Biochemist: The target is pyridoxamine 5-phosphate oxidase from Vibrio, possibly just one domain, and the site is a mostly helical surface.

Target sequence: MSINLSNLSASEKNKIELDKQASFLVWKLREAKAGPDEIDQAAAKIADDEEQASFLESVAKYKRVMGVA

Starting nanobody: QVQLQESGGGSVQAGGSLRLSCVASGSWDSILVTDWYRQAPGKQRELVAGILISGYTLYGDFVKGRFTISRDNAKNTVYLQMDSLKPEDTAVYYCAALDLSLPPGAPPYWGHGTQVTVSS

How do they meet?

Structural biologist: The structures and binding effects are all computed, not measured. Numbering each chain sequentially, the nanobody's CDR2 loop covers target Lys20, Phe24 and Trp27, while CDR1 and CDR3 reach target Tyr62 and Arg64 through Met66. Binder Asp35 and Asp61 form salt bridges with target Arg30 and Lys33, respectively.

Biochemist: The first design combines Tyr56Asn, against target Lys20 and Phe24, with Leu98Phe in CDR3, against Met66. What happens?

Structural biologist: Predicted binding is greatly reduced, and the starting design stays. No reliable pose emerges. Asparagine may cover Phe24 poorly, or phenylalanine may fit badly beside Met66.

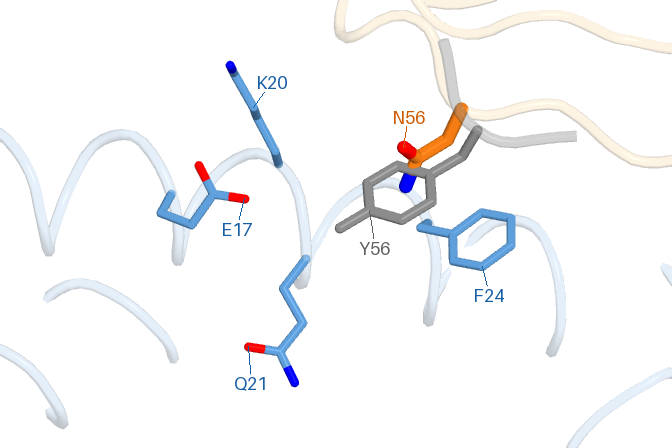
Tyr56Asn near target Lys20 and Phe24, with the old side chain gray, the new one orange and target residues blue. In every panel, a dashed line is a polar contact in that particular model; the discussion ignores those that don't recur across predictions.

Biochemist: What about Ser54Tyr with Leu102Gly? Ser54 in CDR2 touches target Lys20, while Leu102 in CDR3 has no lasting contact.

Structural biologist: This comes out ahead in the prediction, and both replacements are kept. Tyr54 lies against target Lys20 and Ser23 and hydrogen-bonds to Tyr62. Its reach probably helps, though Gly102, still without a steady partner, could affect its loop.

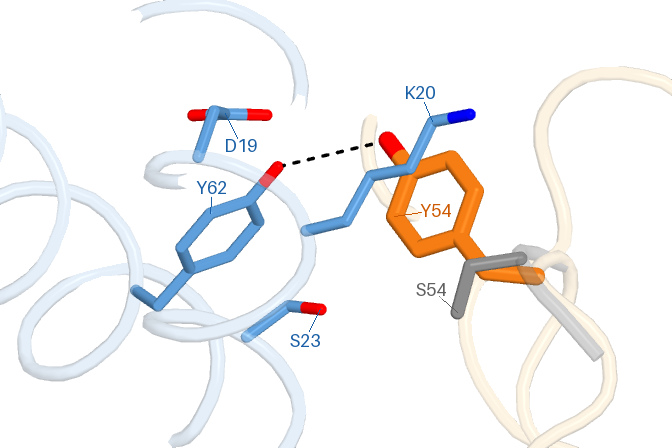
Ser54Tyr near target Lys20, Ser23 and Tyr62.

Biochemist: Then Tyr54Leu replaces that tyrosine, and Asp35Glu lengthens the CDR1 acid paired with target Arg30, close to Glu31.

Structural biologist: The modelled interaction gets much weaker, with no dependable pose. Leucine cannot hydrogen-bond to Tyr62, and a longer acid might feel more repulsion from Glu31.

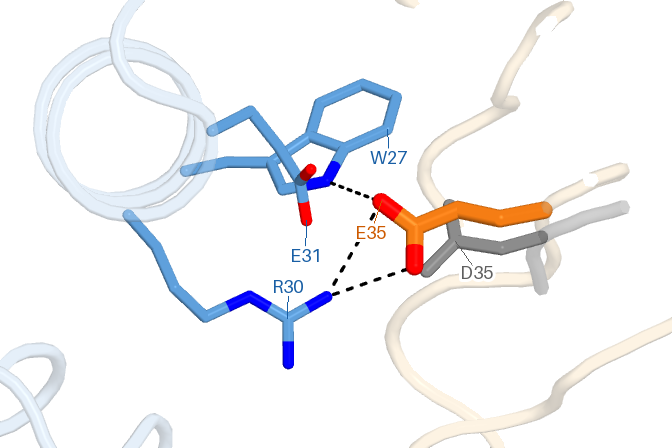
Asp35Glu near target Trp27, Arg30 and Glu31.

Biochemist: And Val33Ile with Leu100Arg? Val33 in CDR1 rests on target Trp27, and Leu100 in CDR3 on Val65.

Structural biologist: Predicted binding is improved, making this the best design so far. Ile33 reaches target Met66 as well as Trp27, while Arg100 only grazes Val65. The added hydrophobic contact is a plausible reason, but neither replacement appears alone.

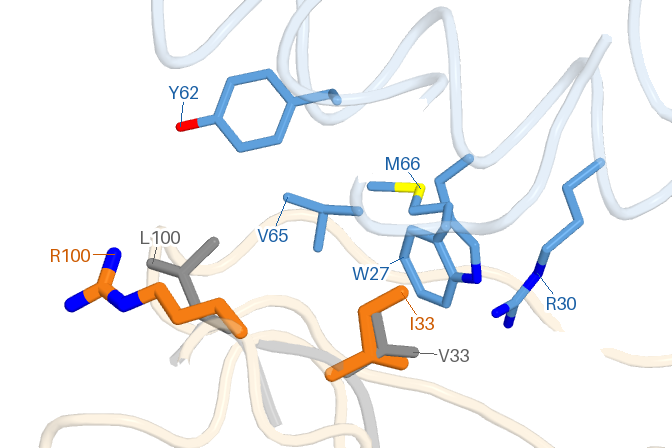
Val33Ile and Leu100Arg near target Trp27, Val65 and Met66.

Biochemist: Tyr54Ser and Arg100Leu restore two starting residues, one facing target Lys20, Ser23 and Tyr62, the other skimming Val65.

Structural biologist: That design falls far behind in the prediction and cannot be placed reliably. Serine is probably too short to reach Tyr62, although losing Arg100 may also matter.

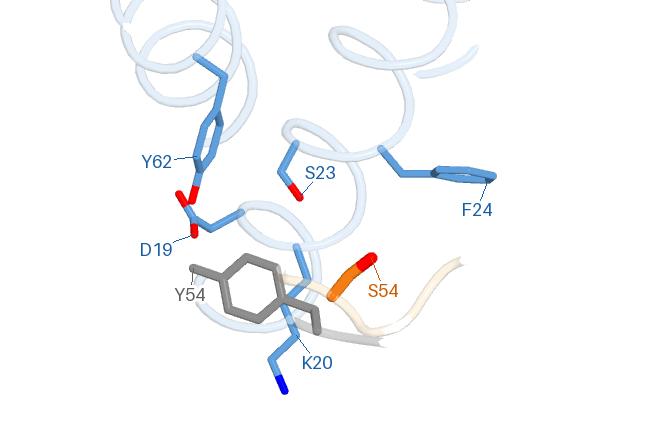
Tyr54Ser laid onto the earlier design's pose, near target Lys20, Ser23 and Tyr62.

Biochemist: In CDR2, Leu52 now touches target Ser23, Phe24 and Trp27, and Tyr56 touches Lys20 and Phe24. How do Leu52Ser and Tyr56Phe fare?

Structural biologist: They are predicted to strengthen binding, and both carry forward. Ser52 retains only Trp27, while Phe56 keeps its partners and adds Trp27. Binder Leu32 loses target Met66, and binder Leu58 loses target Lys33. Perhaps the smaller serine lets the ring settle against the target's aromatic pair.

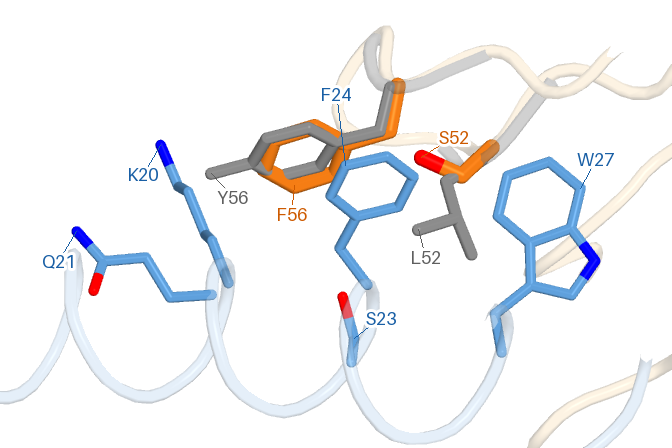
Tyr56Phe and Leu52Ser near target Lys20, Phe24 and Trp27.

Biochemist: Tyr54Trp enlarges the ring bonded to target Tyr62, and Leu98Phe changes the residue on Met66. The result?

Structural biologist: By the model, this design is much less likely to bind. Trp54 still touches target Lys20 and Ser23 but loses the hydrogen bond. Phe98 trades Met66 for target Arg30, which also gains a hydrogen bond from binder Tyr37. The new contacts apparently cannot replace the old.

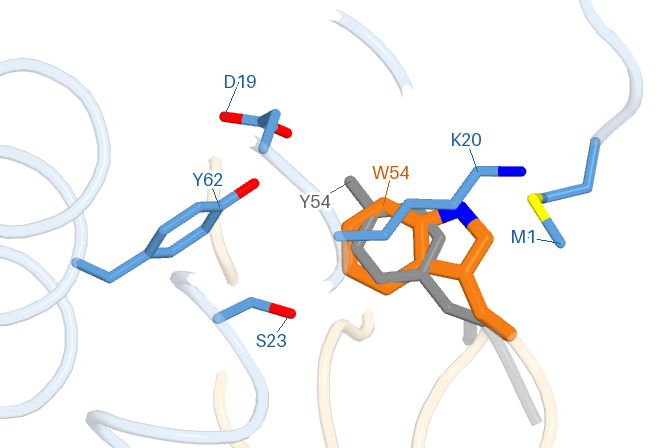
Tyr54Trp near target Lys20, Ser23 and Tyr62.

Biochemist: What if Tyr54Asp replaces that same ring, alongside Leu58Ala? Leu58 in CDR2 spans target Phe24, Trp27, Lys28 and Glu31.

Structural biologist: Predicted binding is sharply reduced. The pose shifts, and Ala58 keeps only Trp27. Asp54 forms a salt bridge with target Lys20 but loses Tyr62 and approaches the like-charged Glu17. Binder Ile33 also leaves target Met66. A salt bridge seems poor compensation for so much lost packing.

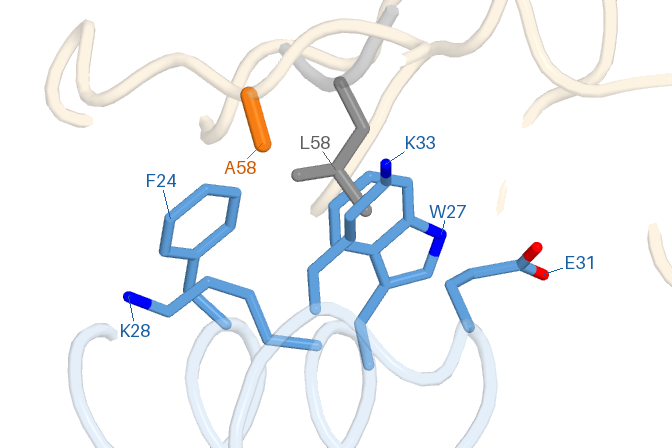
Leu58Ala near target Phe24, Trp27, Lys28 and Glu31.

Biochemist: Also in CDR2, Gly50 brushes target Trp27, and Phe56 covers Lys20, Phe24 and Trp27. What do Gly50Ser and Phe56Trp do?

Structural biologist: They leave the modelled interaction far weaker and the pose uncertain. Both add bulk near Trp27, so crowding is possible.

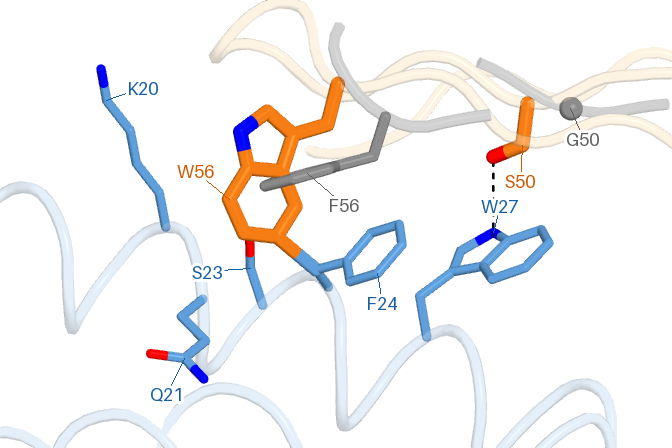
Phe56Trp and Gly50Ser near target Lys20, Phe24 and Trp27.

Biochemist: Leu58Thr changes the leucine across target Phe24, Trp27, Lys28 and Glu31. Tyr59Asn changes its neighbor, whose backbone hydrogen-bonds to target Lys33.

Structural biologist: The pair comes out far behind in the prediction, without a convincing pose. A backbone bond need not depend on tyrosine, so I suspect the shorter, more polar threonine, though the effects are not separated.

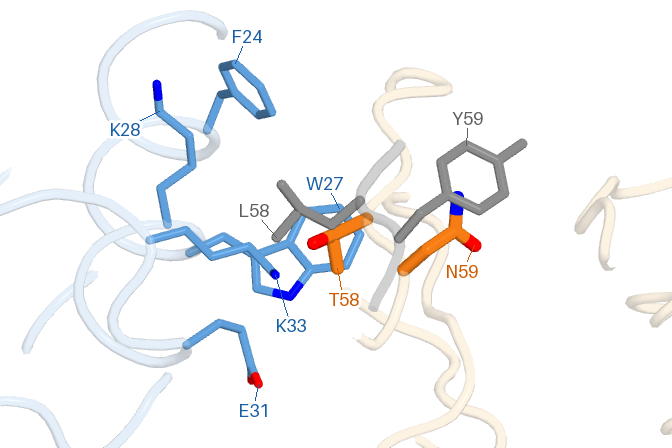
Leu58Thr and Tyr59Asn near target Phe24, Trp27 and Lys33.

Biochemist: How about Tyr54Asn with Phe56Trp, changing the rings that share target Lys20 and reach Tyr62 and Trp27, respectively?

Structural biologist: They are predicted to weaken binding greatly. With no trustworthy pose, I can only suggest that asparagine is too short and tryptophan too bulky.

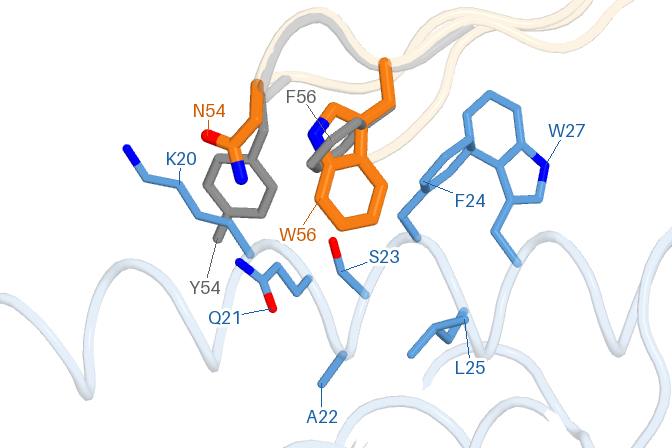
Phe56Trp and Tyr54Asn laid onto the earlier design's pose, near target Lys20, Phe24 and Trp27.

Biochemist: Ile33Ala changes the contact with target Trp27 and Met66, and Tyr54Asp the one with Lys20, Ser23 and Tyr62.

Structural biologist: The model finds binding much less likely and gives no clear placement. Shrinking both side chains probably leaves hydrophobic surface uncovered.

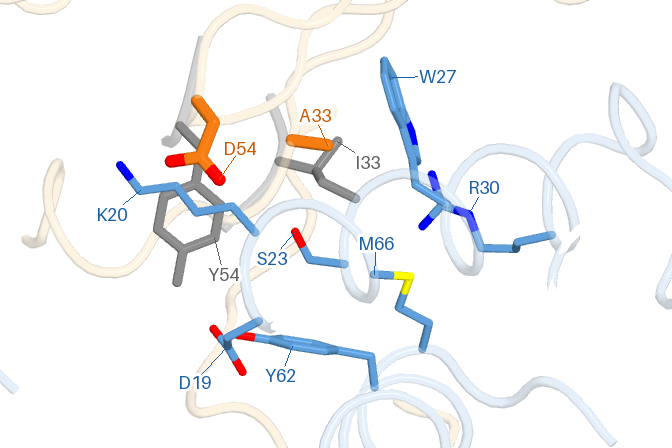
Tyr54Asp and Ile33Ala near target Lys20, Trp27, Tyr62 and Met66.

Biochemist: And Phe56Leu with Pro104Ala? Phe56 meets target Lys20, Phe24 and Trp27, and Pro104 in CDR3 meets Arg64.

Structural biologist: Predicted binding is heavily reduced. Leu56 touches only Phe24, Ala104 stays on Arg64, and binder Tyr54 gains a hydrogen bond to target Asp19. Leucine seems to lack the ring's breadth, and removing proline may loosen CDR3.

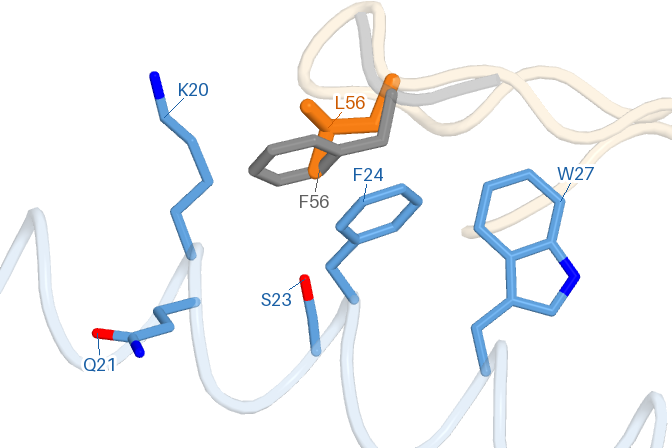
Phe56Leu near target Lys20, Phe24 and Trp27.

Biochemist: Tyr54Phe removes the hydroxyl from target Tyr62's partner, while Gly50Ser adds a side chain at the edge of Trp27.

Structural biologist: The modelled interaction gets much weaker, and the pose is unresolved. The hydroxyl may matter, but crowding by Ser50 could equally explain it.

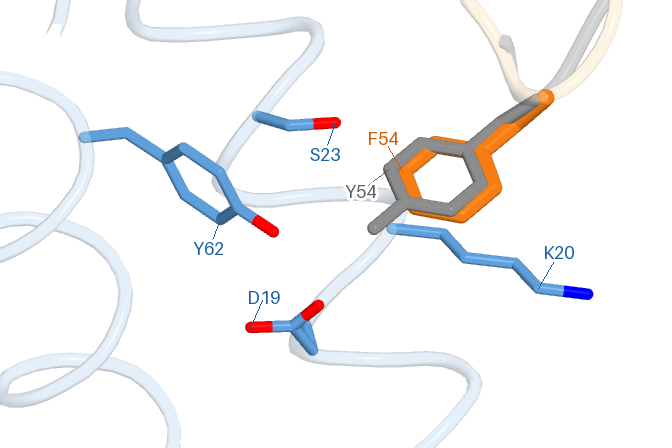
Tyr54Phe near target Lys20, Ser23 and Tyr62.

Biochemist: What of Leu32Val and Tyr59Gln? Leu32 in CDR1 leans on target Tyr62, and Tyr59 makes the backbone bond to target Lys33.

Structural biologist: This design lands far behind in the prediction. Val32 leaves Tyr62 and just grazes target Val65. Gln59 keeps the backbone bond, and binder Tyr54 gains a hydrogen bond to target Asp19. Valine may be too short, though Tyr59's ring could also support its own loop.

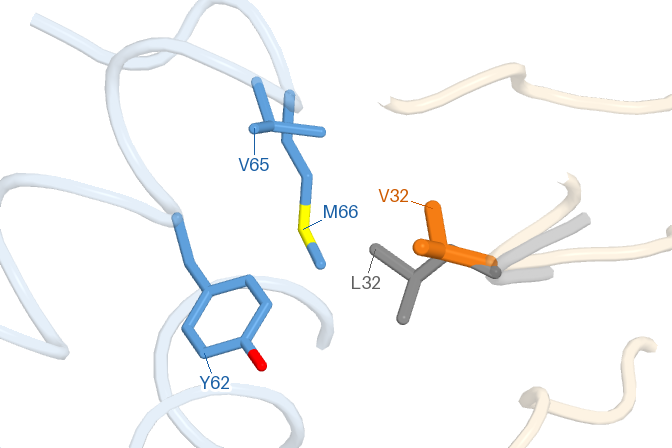
Leu32Val near target Tyr62, Val65 and Met66.

Biochemist: Tyr54Ser and Phe56Tyr bring back starting residues where the rings cover target Lys20, Ser23, Phe24, Trp27 and Tyr62. What follows?

Structural biologist: A large reduction in predicted binding, with no reliable pose. Serine presumably gives up the link to Tyr62, and tyrosine at 56 may fit less well beside binder Ser52.

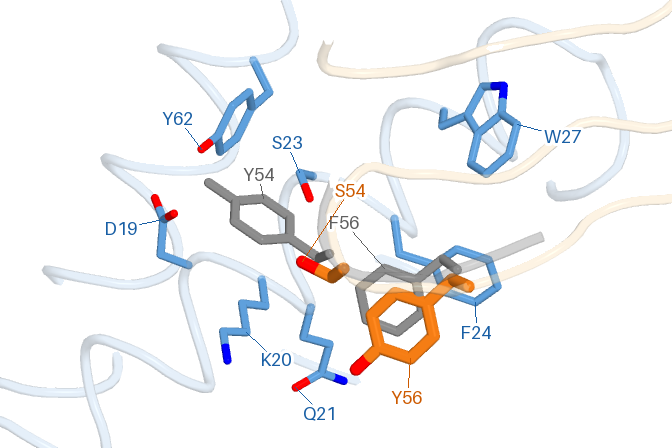
Phe56Tyr and Tyr54Ser near target Lys20, Phe24, Trp27 and Tyr62.

Biochemist: And Ser52Asn with Leu58Asn? Both old residues touch target Trp27, and Leu58 also reaches Phe24, Lys28 and Glu31.

Structural biologist: Binding becomes much less likely by the model, which settles on no pose. Burying polar amides against that aromatic surface is probably costly.

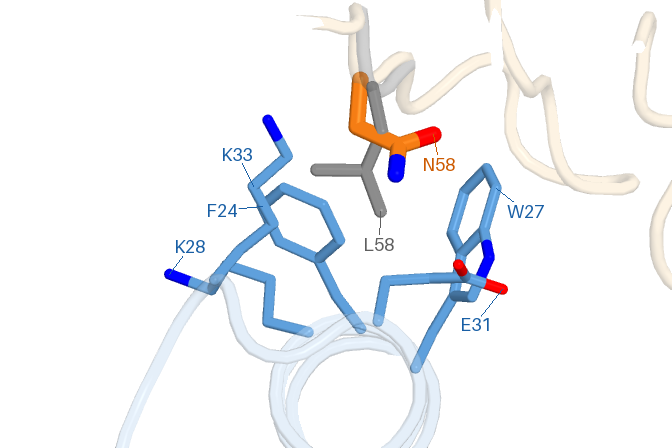
Leu58Asn laid onto the earlier design's pose, near target Phe24, Trp27, Lys28 and Glu31.

Biochemist: Which design is best overall?

Structural biologist: The one carrying Val33Ile, Leu52Ser, Ser54Tyr, Tyr56Phe, Leu100Arg and Leu102Gly. It comes out far ahead of the start in the prediction, with a confidently modelled interface.

Its sequence: QVQLQESGGGSVQAGGSLRLSCVASGSWDSILITDWYRQAPGKQRELVAGISIYGFTLYGDFVKGRFTISRDNAKNTVYLQMDSLKPEDTAVYYCAALDRSGPPGAPPYWGHGTQVTVSS

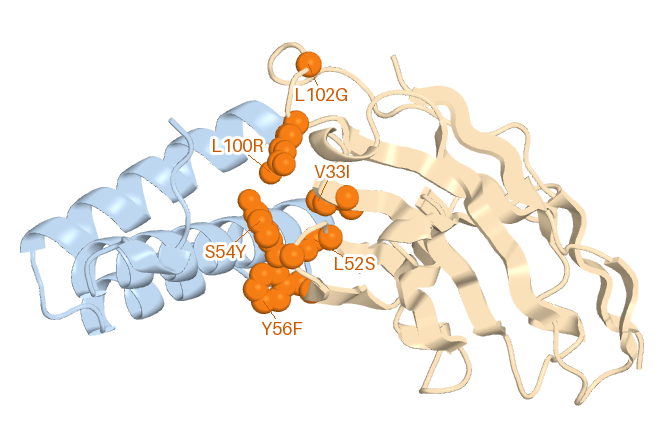
The final complex, with the target pale blue, the binder pale orange and side chains that differ from the start as orange spheres.

Biochemist: So what does this target want from a binder?

Structural biologist: The predictions favor close hydrophobic cover of target Phe24, Trp27 and Met66, supplied by binder Ile33, Phe56, Leu58 and Leu98, with small residues at 50 and 52. At target Tyr62, they favor binder Leu32 for packing and Tyr54 for a long, hydrogen-bonding side chain. Around this core, binder Asp35 and Asp61 pair with target Arg30 and Lys33, and binder Tyr59 and Gly105 make backbone bonds to target Lys33 and Arg64.

Because the replacements come in pairs, each preference is an inference. Still, the predictions argue against replacing Tyr54, shortening 32, 33 or 58, making 58 polar, putting leucine or tryptophan at 56, or adding bulk at 50 or 98.